# Shaping a minibinder against an OsmC family protein

Target, an OsmC family protein: MSDSARTQRFGVSATSDSHTKTTVSTRDFEFVVDEPPESGGTDDGPTPVEYLLGSWAGCLNVVAHTVADEYGFDLESVEIDLEGEIDPAKFLGKTEDGRAGYRGIDVTIDVEADADEDTIEAWFAEVEERCPVGDNIQNETPATIDLEY

Starting minibinder: VSEAEREYRERLAVVERLLAEAGVPRDSPLAVVGYRLVARAADSPNARRAYERIRRILERRIARRR

Computed backbone of the complex, before any changes:
């Protein structure tokens, strides 16, 4: 009871709408995942790999404010930029070499904060350490995939 | 002395040396978080990554003082 009582569960369900378009549902929210026309999609939503970056940005923002509150200073603004590169050849089946995902992701966080340099540096080291999505992206996450038919 | 205890002692010694050489007071937020990350680094890759960030910050400050 004690350890399982601390664990929160998250989940999504998804239904295929087309070869490229997916509707994802979680709680009372829905969002669309698609591809641009040059990838055969209908451009009705961000791509899967863009949602990955967006989830990290949202997590960084939440953790940034949480840790700033603990340090006792105000974040007056937070702007987060993430970008990365993917070689689509593996995904498209044009090669067996390389990796399908991002080769790397660059994160830039620009803040306005009423705090001295040592406080800002300490704060950000803790943000980096405590970010759940950053943890899942930068470290191995055990997963199982079952196929039913 | 276990391998985990050796690694802890090594990281602690590095942080203490760098803080002293950089002139960072023990009660500075940077020092406080540095010691916390040393304590967590054995159990968390994120703590280890954040510890390395603190190391680089302190090393750059030391280089600028020279």
């Amino acid at each position: 009871m004690s350890d399982s009582a601390r664990t929160q569960r998250f989940g999504v369900s998804a239904t295929s709408d087309s070869h490229t378009k997916t509707t994802v549902s979680t709680r009372d929210f829905e969002f669309v995942v698609d591809e641009p026309p040059e990838s055969g999609g209908t451009d009705d939503g961000p791509t899967p790999v863009e949602y990955l970056l967006g989830s990290w940005a949202g997590c960084l923002n939440v953790v940034a404010h949480t840790v700033a509150d603990e340090y006792g200073f105000d974040l007056e603004s937070v702007e987060i930029d993430l970008e990365g590169e993917i070689d689509p050849a593996k995904f498209l089946g044009k090669t067996e070499d390389g990796r399908a995902g991002y080769r790397g992701i660059d994160v830039t966080i620009d803040v306005e904060a009423d705090a001295d340099e040592d406080t800002i540096e300490a704060w950000f080291a803790e943000v980096e350490e405590r970010c759940p999505v950053g943890d899942n992206i930068q470290n191995e996450t055990p997963a199982t995939i079952d196929l039913e038919y | 002395v276990s391998e985990a205890e050796r690694e802890y002692r090594e990281r602690l010694a590095v942080v203490e040396r760098l803080l002293a050489e950089a002139g960072v007071p023990r009660d500075s937020p940077l020092a406080v978080v540095g010691y916390r990350l040393v304590a967590r680094a054995a159990d968390s890759p994120n703590a280890r990554r954040a510890y390395e960030r603190i190391r680089r910050i302190l090393e750059r400050r030391i280089a600028r003082r020279r």

The site is an acidic, largely helical surface, where the target's Asp118, Glu121, Glu126, Glu128 and Glu129 surround the small side chains of Ala122 and Ala125. The 66-residue binder lays its second and third helices across it. All structures and outcomes here are computational predictions about this interface, not measurements.

Each design is made from, and compared with, the template, meaning the best design so far. Residues numbered up to 66 are the binder's, and higher numbers are the target's.

## Helix 2 and its neighbours

Q: Binder Arg36 forms a salt bridge with target Glu126, and Leu37 rests on Glu129. What does Arg36Lys/Leu37Tyr do?

A: It is expected to enhance affinity and becomes the template. Lys36 keeps the salt bridge, while Tyr37 lies against both glutamates and hydrogen-bonds to Glu129. A broad ring with a polar tip plausibly suits this surface, though neither substitution is tested alone.

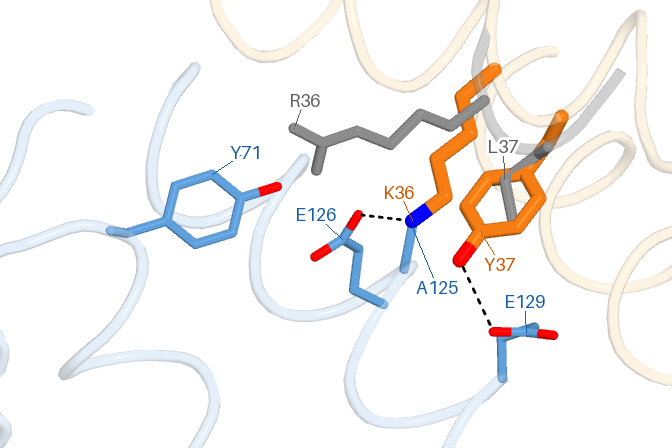
Arg36Lys/Leu37Tyr, with old side chains in gray, new ones in orange, and target Tyr71, Ala125, Glu126 and Glu129 in blue. Here and below, any dashes link polar atoms that lie close in one sampled model; the text goes by what most predictions agree on, which may be fewer bonds.

Q: In helix 3, Pro45 touches target Asn139 and Ile54 touches Ala125. How does Pro45Ala/Ile54Trp fare?

A: It ranks lower. Ala45 only grazes Asn139, Trp54 finds no stable target contact, and Tyr37 trades its Glu129 hydrogen bond for bonds to the target backbone. Tryptophan may be too bulky here.

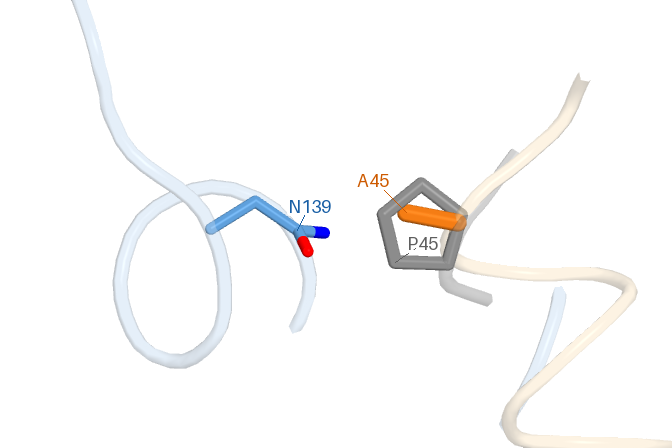
Pro45Ala beside target Asn139.

Q: Pro29 sits against target Asp118 and Thr119, and Lys36 pairs with Glu126. What follows from Pro29Leu/Lys36Arg?

A: Predicted affinity is far lower, and the binder cannot be placed reliably. Since the starting design accommodates Arg36, suspicion falls on leucine's fit at the start of helix 2.

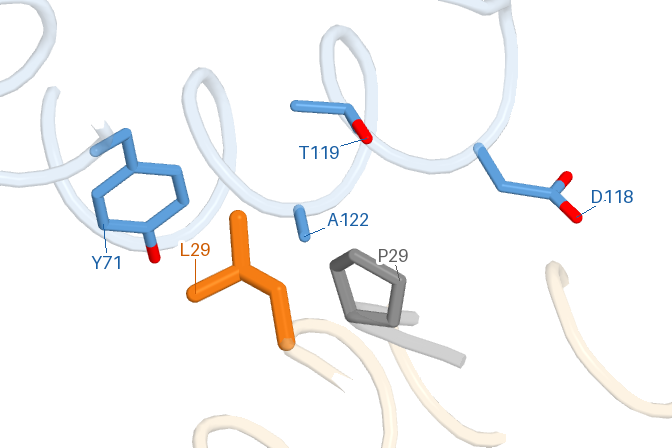
Pro29Leu near target Tyr71, Asp118, Thr119 and Ala122.

Q: Leu30 contacts target Asp118 and Glu121, while Arg40 bridges to Glu129. What about Leu30Pro/Arg40Ala?

A: This design ranks far lower, with no dependable binding mode. Proline may distort helix 2 and alanine cannot make the salt bridge, so either could be responsible.

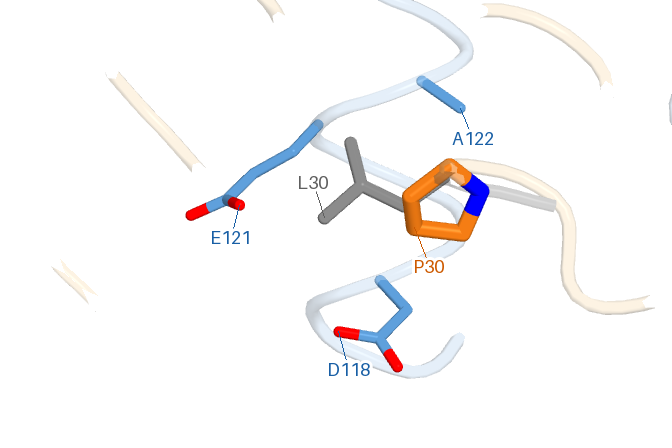
Leu30Pro near target Asp118, Glu121 and Ala122.

## The ends of helix 3 and the central patch

Q: Asn46 hydrogen-bonds to target Asn139 and the backbone of Glu129. What is the effect of Asn46Arg?

A: It is predicted to weaken binding greatly, leaving the complex uncertain. In this template, the longer side chain apparently cannot replace asparagine's short-range bonds.

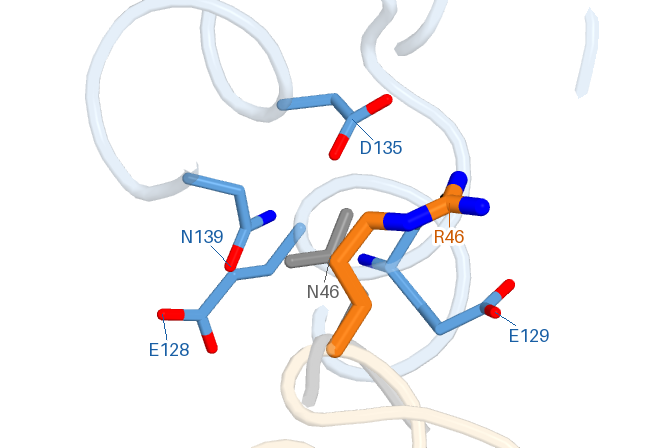
Asn46Arg among target Glu128, Glu129, Asp135 and Asn139.

Q: At the other end of helix 3, Arg61 forms salt bridges with target Glu117 and Asp118. How does Arg61Leu compare?

A: It ranks far lower and yields no trustworthy arrangement. Leucine probably leaves these carboxylates short of a positive partner.

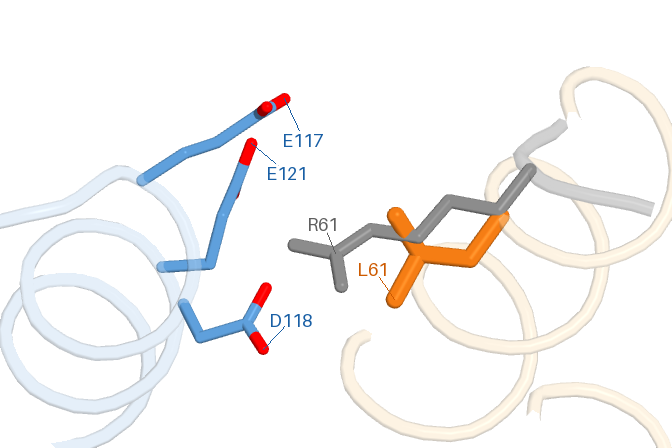
Arg61Leu near target Glu117, Asp118 and Glu121.

Q: Val33, in helix 2, lies against target Ala122 and Glu126. What does Val33Tyr do?

A: It is expected to reduce affinity sharply, and no clear placement emerges. An aromatic ring may not fit where the helices approach so closely.

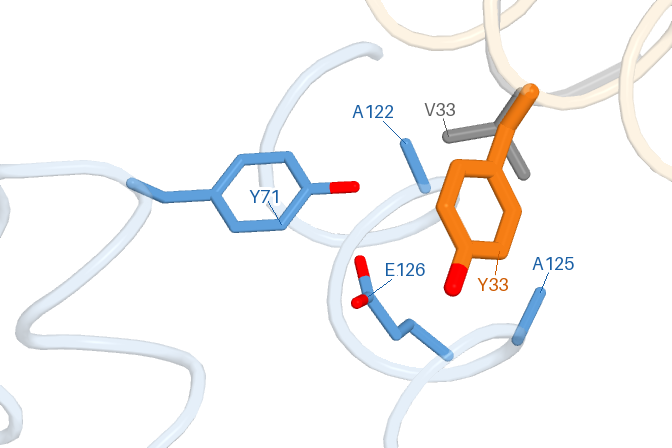
Val33Tyr near target Tyr71, Ala122, Ala125 and Glu126.

Q: With Val33 still on target Ala122 and Glu126, and Asn46 bonded to Glu129 and Asn139, how does Val33Ile/Asn46Arg fare?

A: It ranks higher and becomes the template. Ile33 nestles against Tyr71, Ala122 and Trp123. Arg46 hydrogen-bonds to Gln138 and the backbones of Glu128 and Glu129. Lys36 gains a hydrogen bond to Tyr71, while Ser28 and Pro29 lose contacts around Asp118.

Only Val33Ile separates this design from Asn46Arg alone, so isoleucine makes that difference, perhaps by seating the binder where arginine can find partners. Whether Arg46 itself adds anything remains open.

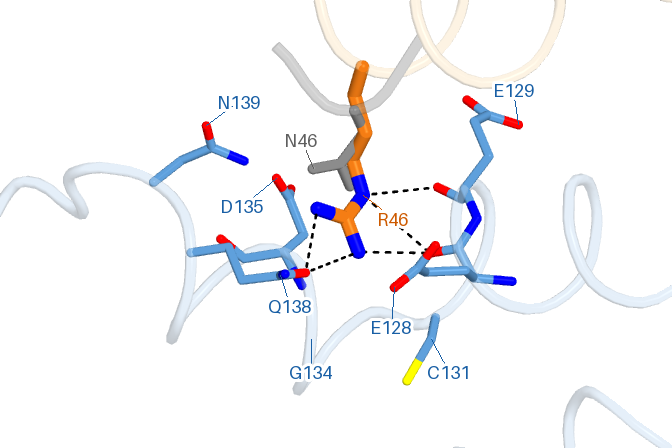
Asn46Arg among target Glu128, Glu129, Asp135 and Gln138.

## The aromatic edge and the glutamates

Q: Lys36 bonds to target Tyr71 and Glu126 but lies near the like-charged Arg130, and Arg60 pairs with Glu121. What follows from Lys36Glu/Arg60Glu?

A: Predicted affinity is far lower, with no settled complex. Both new carboxylates would face former salt-bridge partners, making repulsion the likely cause.

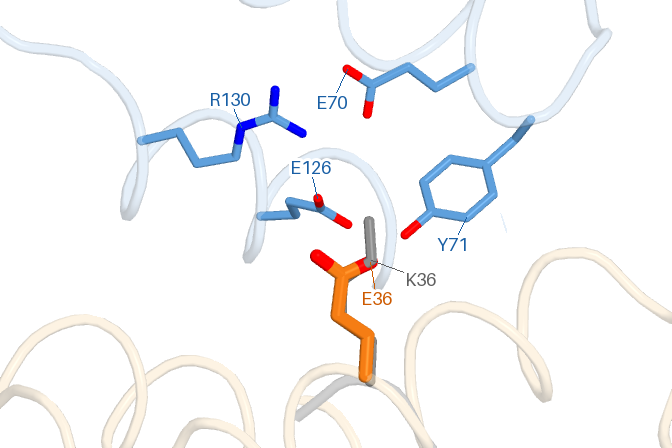
Lys36Glu laid onto the template's pose, near target Glu70, Tyr71, Glu126 and Arg130.

Q: Pro29 now only brushes target Tyr71 and Thr119. What is the effect of Pro29Ile?

A: It is predicted to strengthen binding and is carried forward. Ile29 fits against Tyr71, Phe73 and Thr119, probably extending the hydrophobic patch beside Ile33. The earlier leucine differs in both shape and accompanying substitutions, so it is a poor guide here.

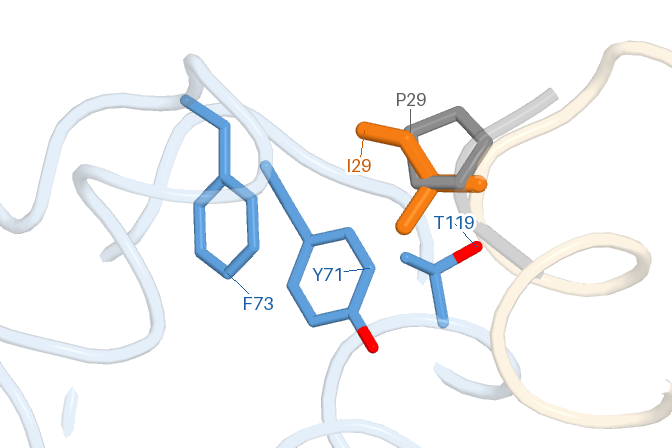
Pro29Ile beside target Tyr71, Phe73 and Thr119.

Q: Ala47 and Ala50 both touch target Glu129, and Ala50 also meets Ala125. What about Ala47Val/Ala50Lys?

A: It ranks far lower, although both positions keep their contacts and Lys50 adds a salt bridge to Glu128. Lys36 loses its bond to Tyr71, and Arg46 no longer rests against Glu129. Larger side chains may wedge the helices away from the target.

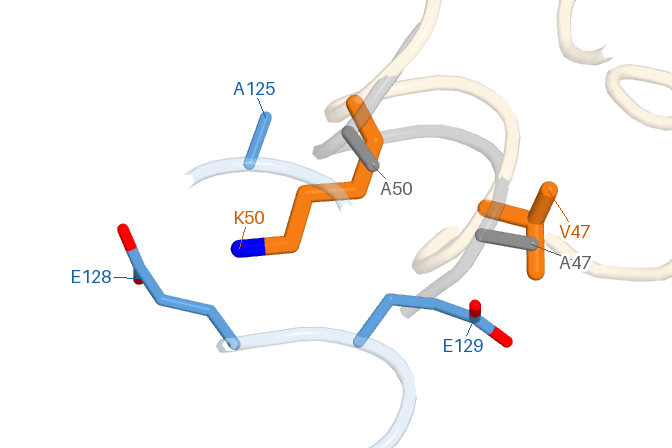
Ala47Val/Ala50Lys facing target Ala125, Glu128 and Glu129.

Q: Lys36 links target Tyr71 and Glu126, while Arg53 covers Ala125 and pairs with Glu128. How does Lys36Tyr/Arg53Lys compare?

A: It is expected to reduce affinity greatly, and the binder's position is unresolved. Tyrosine removes a charge and lysine shortens the reach toward Glu128; either may matter.

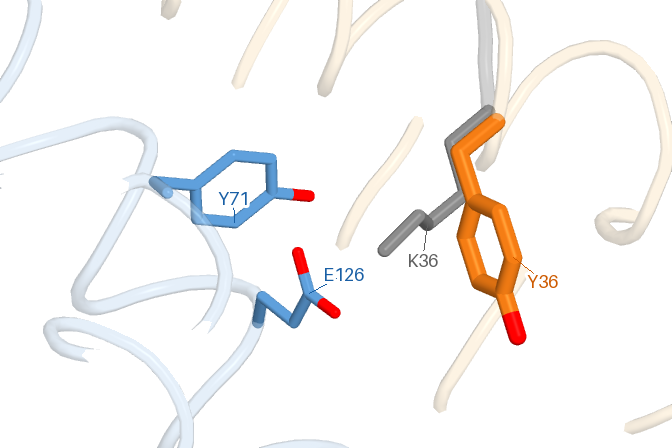
Lys36Tyr laid onto the template's pose, beside target Tyr71 and Glu126.

Q: Arg53 and Arg60 form salt bridges with target Glu128 and Glu121, respectively. What does Arg53Gln/Arg60Tyr do?

A: The design ranks far lower, without a credible docking arrangement. Neutralizing both positions probably costs helix 3 much of its attraction to the acidic surface.

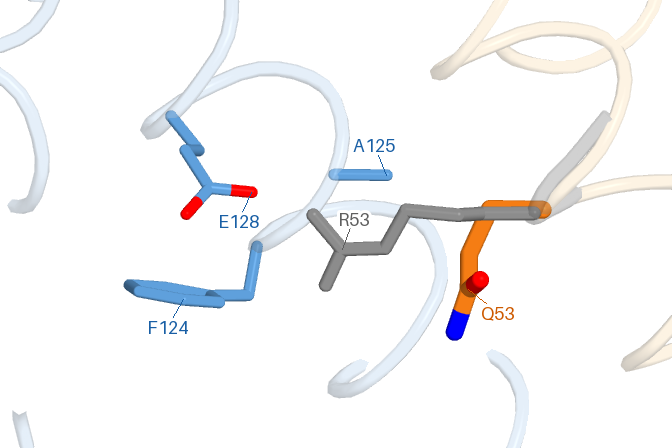
Arg53Gln laid onto the template's pose, near target Phe124, Ala125 and Glu128.

## The hydrophobic core and its polar flanks

Q: Ile33 contacts target Tyr71, Ala122 and Trp123, and Ile54 covers Ala122 and Ala125. How does Ile33Glu/Ile54Val fare?

A: Predicted affinity is much lower, and no reliable complex forms. Glutamate would bury a charge in a nonpolar patch, while valine may loosen the neighbouring packing.

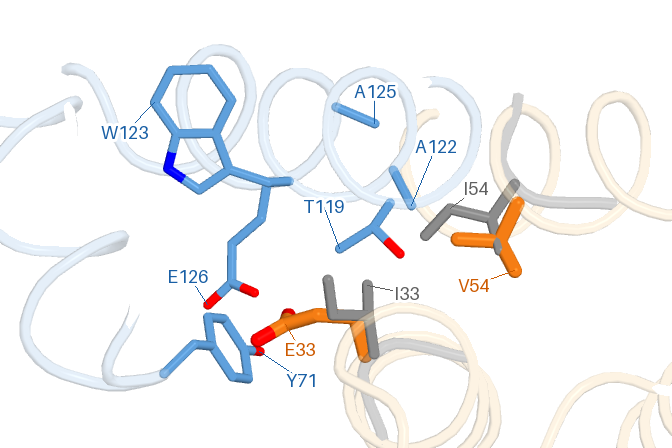
Ile33Glu/Ile54Val laid onto the template's pose, near target Tyr71, Ala122, Trp123 and Ala125.

Q: Ile33 occupies that same patch, and Arg46 bonds to target Gln138 and the backbone of Glu128 and Glu129. What follows from Ile33Phe/Arg46Lys?

A: It is predicted to weaken binding severely, leaving the placement in doubt. Phenylalanine may crowd the patch, as suspected for tyrosine, and lysine lacks arginine's spread of hydrogen-bond donors.

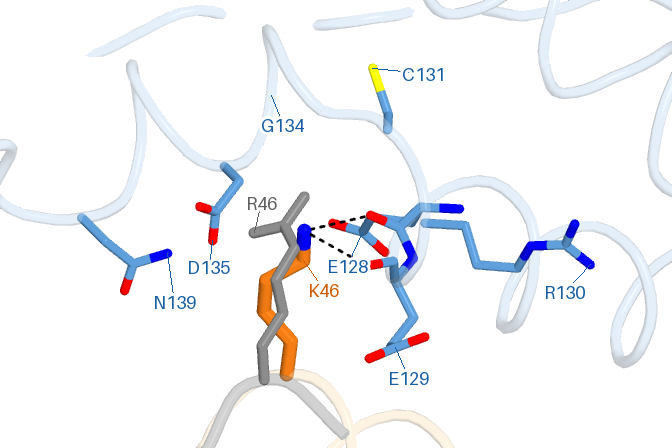
Arg46Lys near target Glu128, Glu129, Asp135 and Asn139.

Q: Lys36 engages target Tyr71 and Glu126, close to Arg130. What is the effect of Lys36Gly alone?

A: It ranks far lower, with no well-defined binding mode. Losing both bonds, and perhaps destabilizing helix 2, seems to outweigh any relief from Arg130's charge.

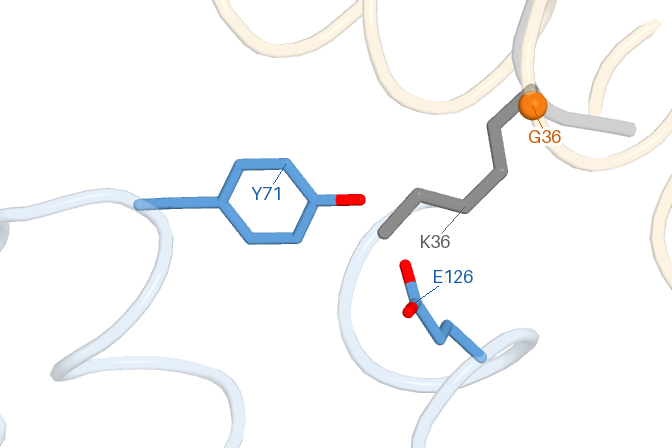
Lys36Gly laid onto the template's pose, beside target Tyr71 and Glu126.

Q: Ile33 reaches target Tyr71, Ala122 and Trp123, and Arg46 reaches Gln138. What happens when Ile33Val/Arg46Asn restores the starting residues?

A: Predicted affinity is far lower. Val33 touches only Ala122, and Lys36 loses its Tyr71 bond. Asn46 still hydrogen-bonds to Asp135, Asn139 and the Glu129 backbone, so lost contact with the aromatic residues is the likelier cause, though the two changes are not separated.

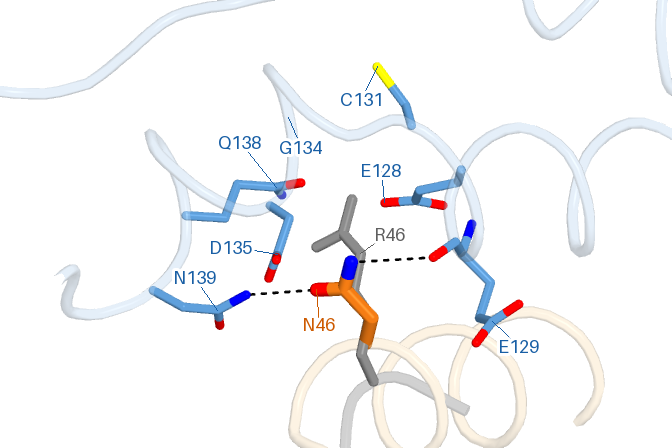
Arg46Asn among target Glu129, Asp135, Gln138 and Asn139.

## The whole interface

The best design carries Pro29Ile/Val33Ile/Arg36Lys/Leu37Tyr/Asn46Arg. It ranks far higher than the start, and its interface is predicted with confidence.

Final sequence: VSEAEREYRERLAVVERLLAEAGVPRDSILAVIGYKYVARAADSPRARRAYERIRRILERRIARRR

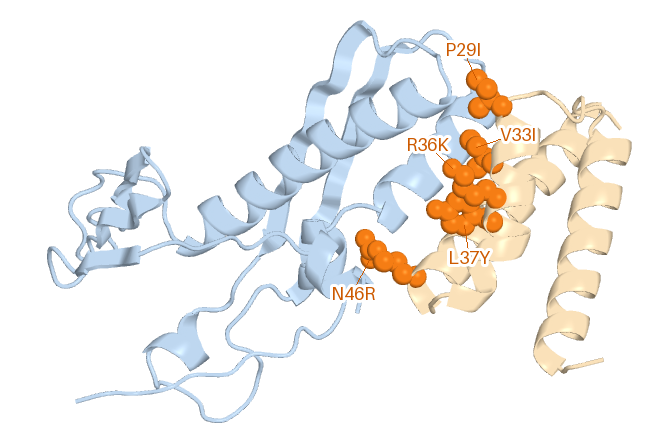
The final complex, with the target in pale blue, the binder in pale orange and side chains that differ from the start as orange spheres.

The predictions favor a snug aliphatic core edged with positive charge. Isoleucines at binder positions 29 and 33 cover the patch around target Tyr71, Phe73 and Trp123, while Ile54 and Ile57 meet the surface around Ala122. Ala47 and Ala50 appear to allow a close approach.

Around this core, they favor Lys36 toward target Glu126, Tyr37 and Arg40 toward Glu129, and Arg53, Arg60 and Arg61 toward Glu128, Glu121 and Asp118. Position 46 suits a hydrogen-bond donor, with arginine favored only alongside Ile33.

They argue against aromatic or acidic residues at 33, added bulk at 47, 50 and 54, proline at 30, glycine at 36, and removing or reversing the positive charges. Many of these cautions rest on paired substitutions; the firmest concern Val33Tyr, Lys36Gly and Arg61Leu, each tested alone.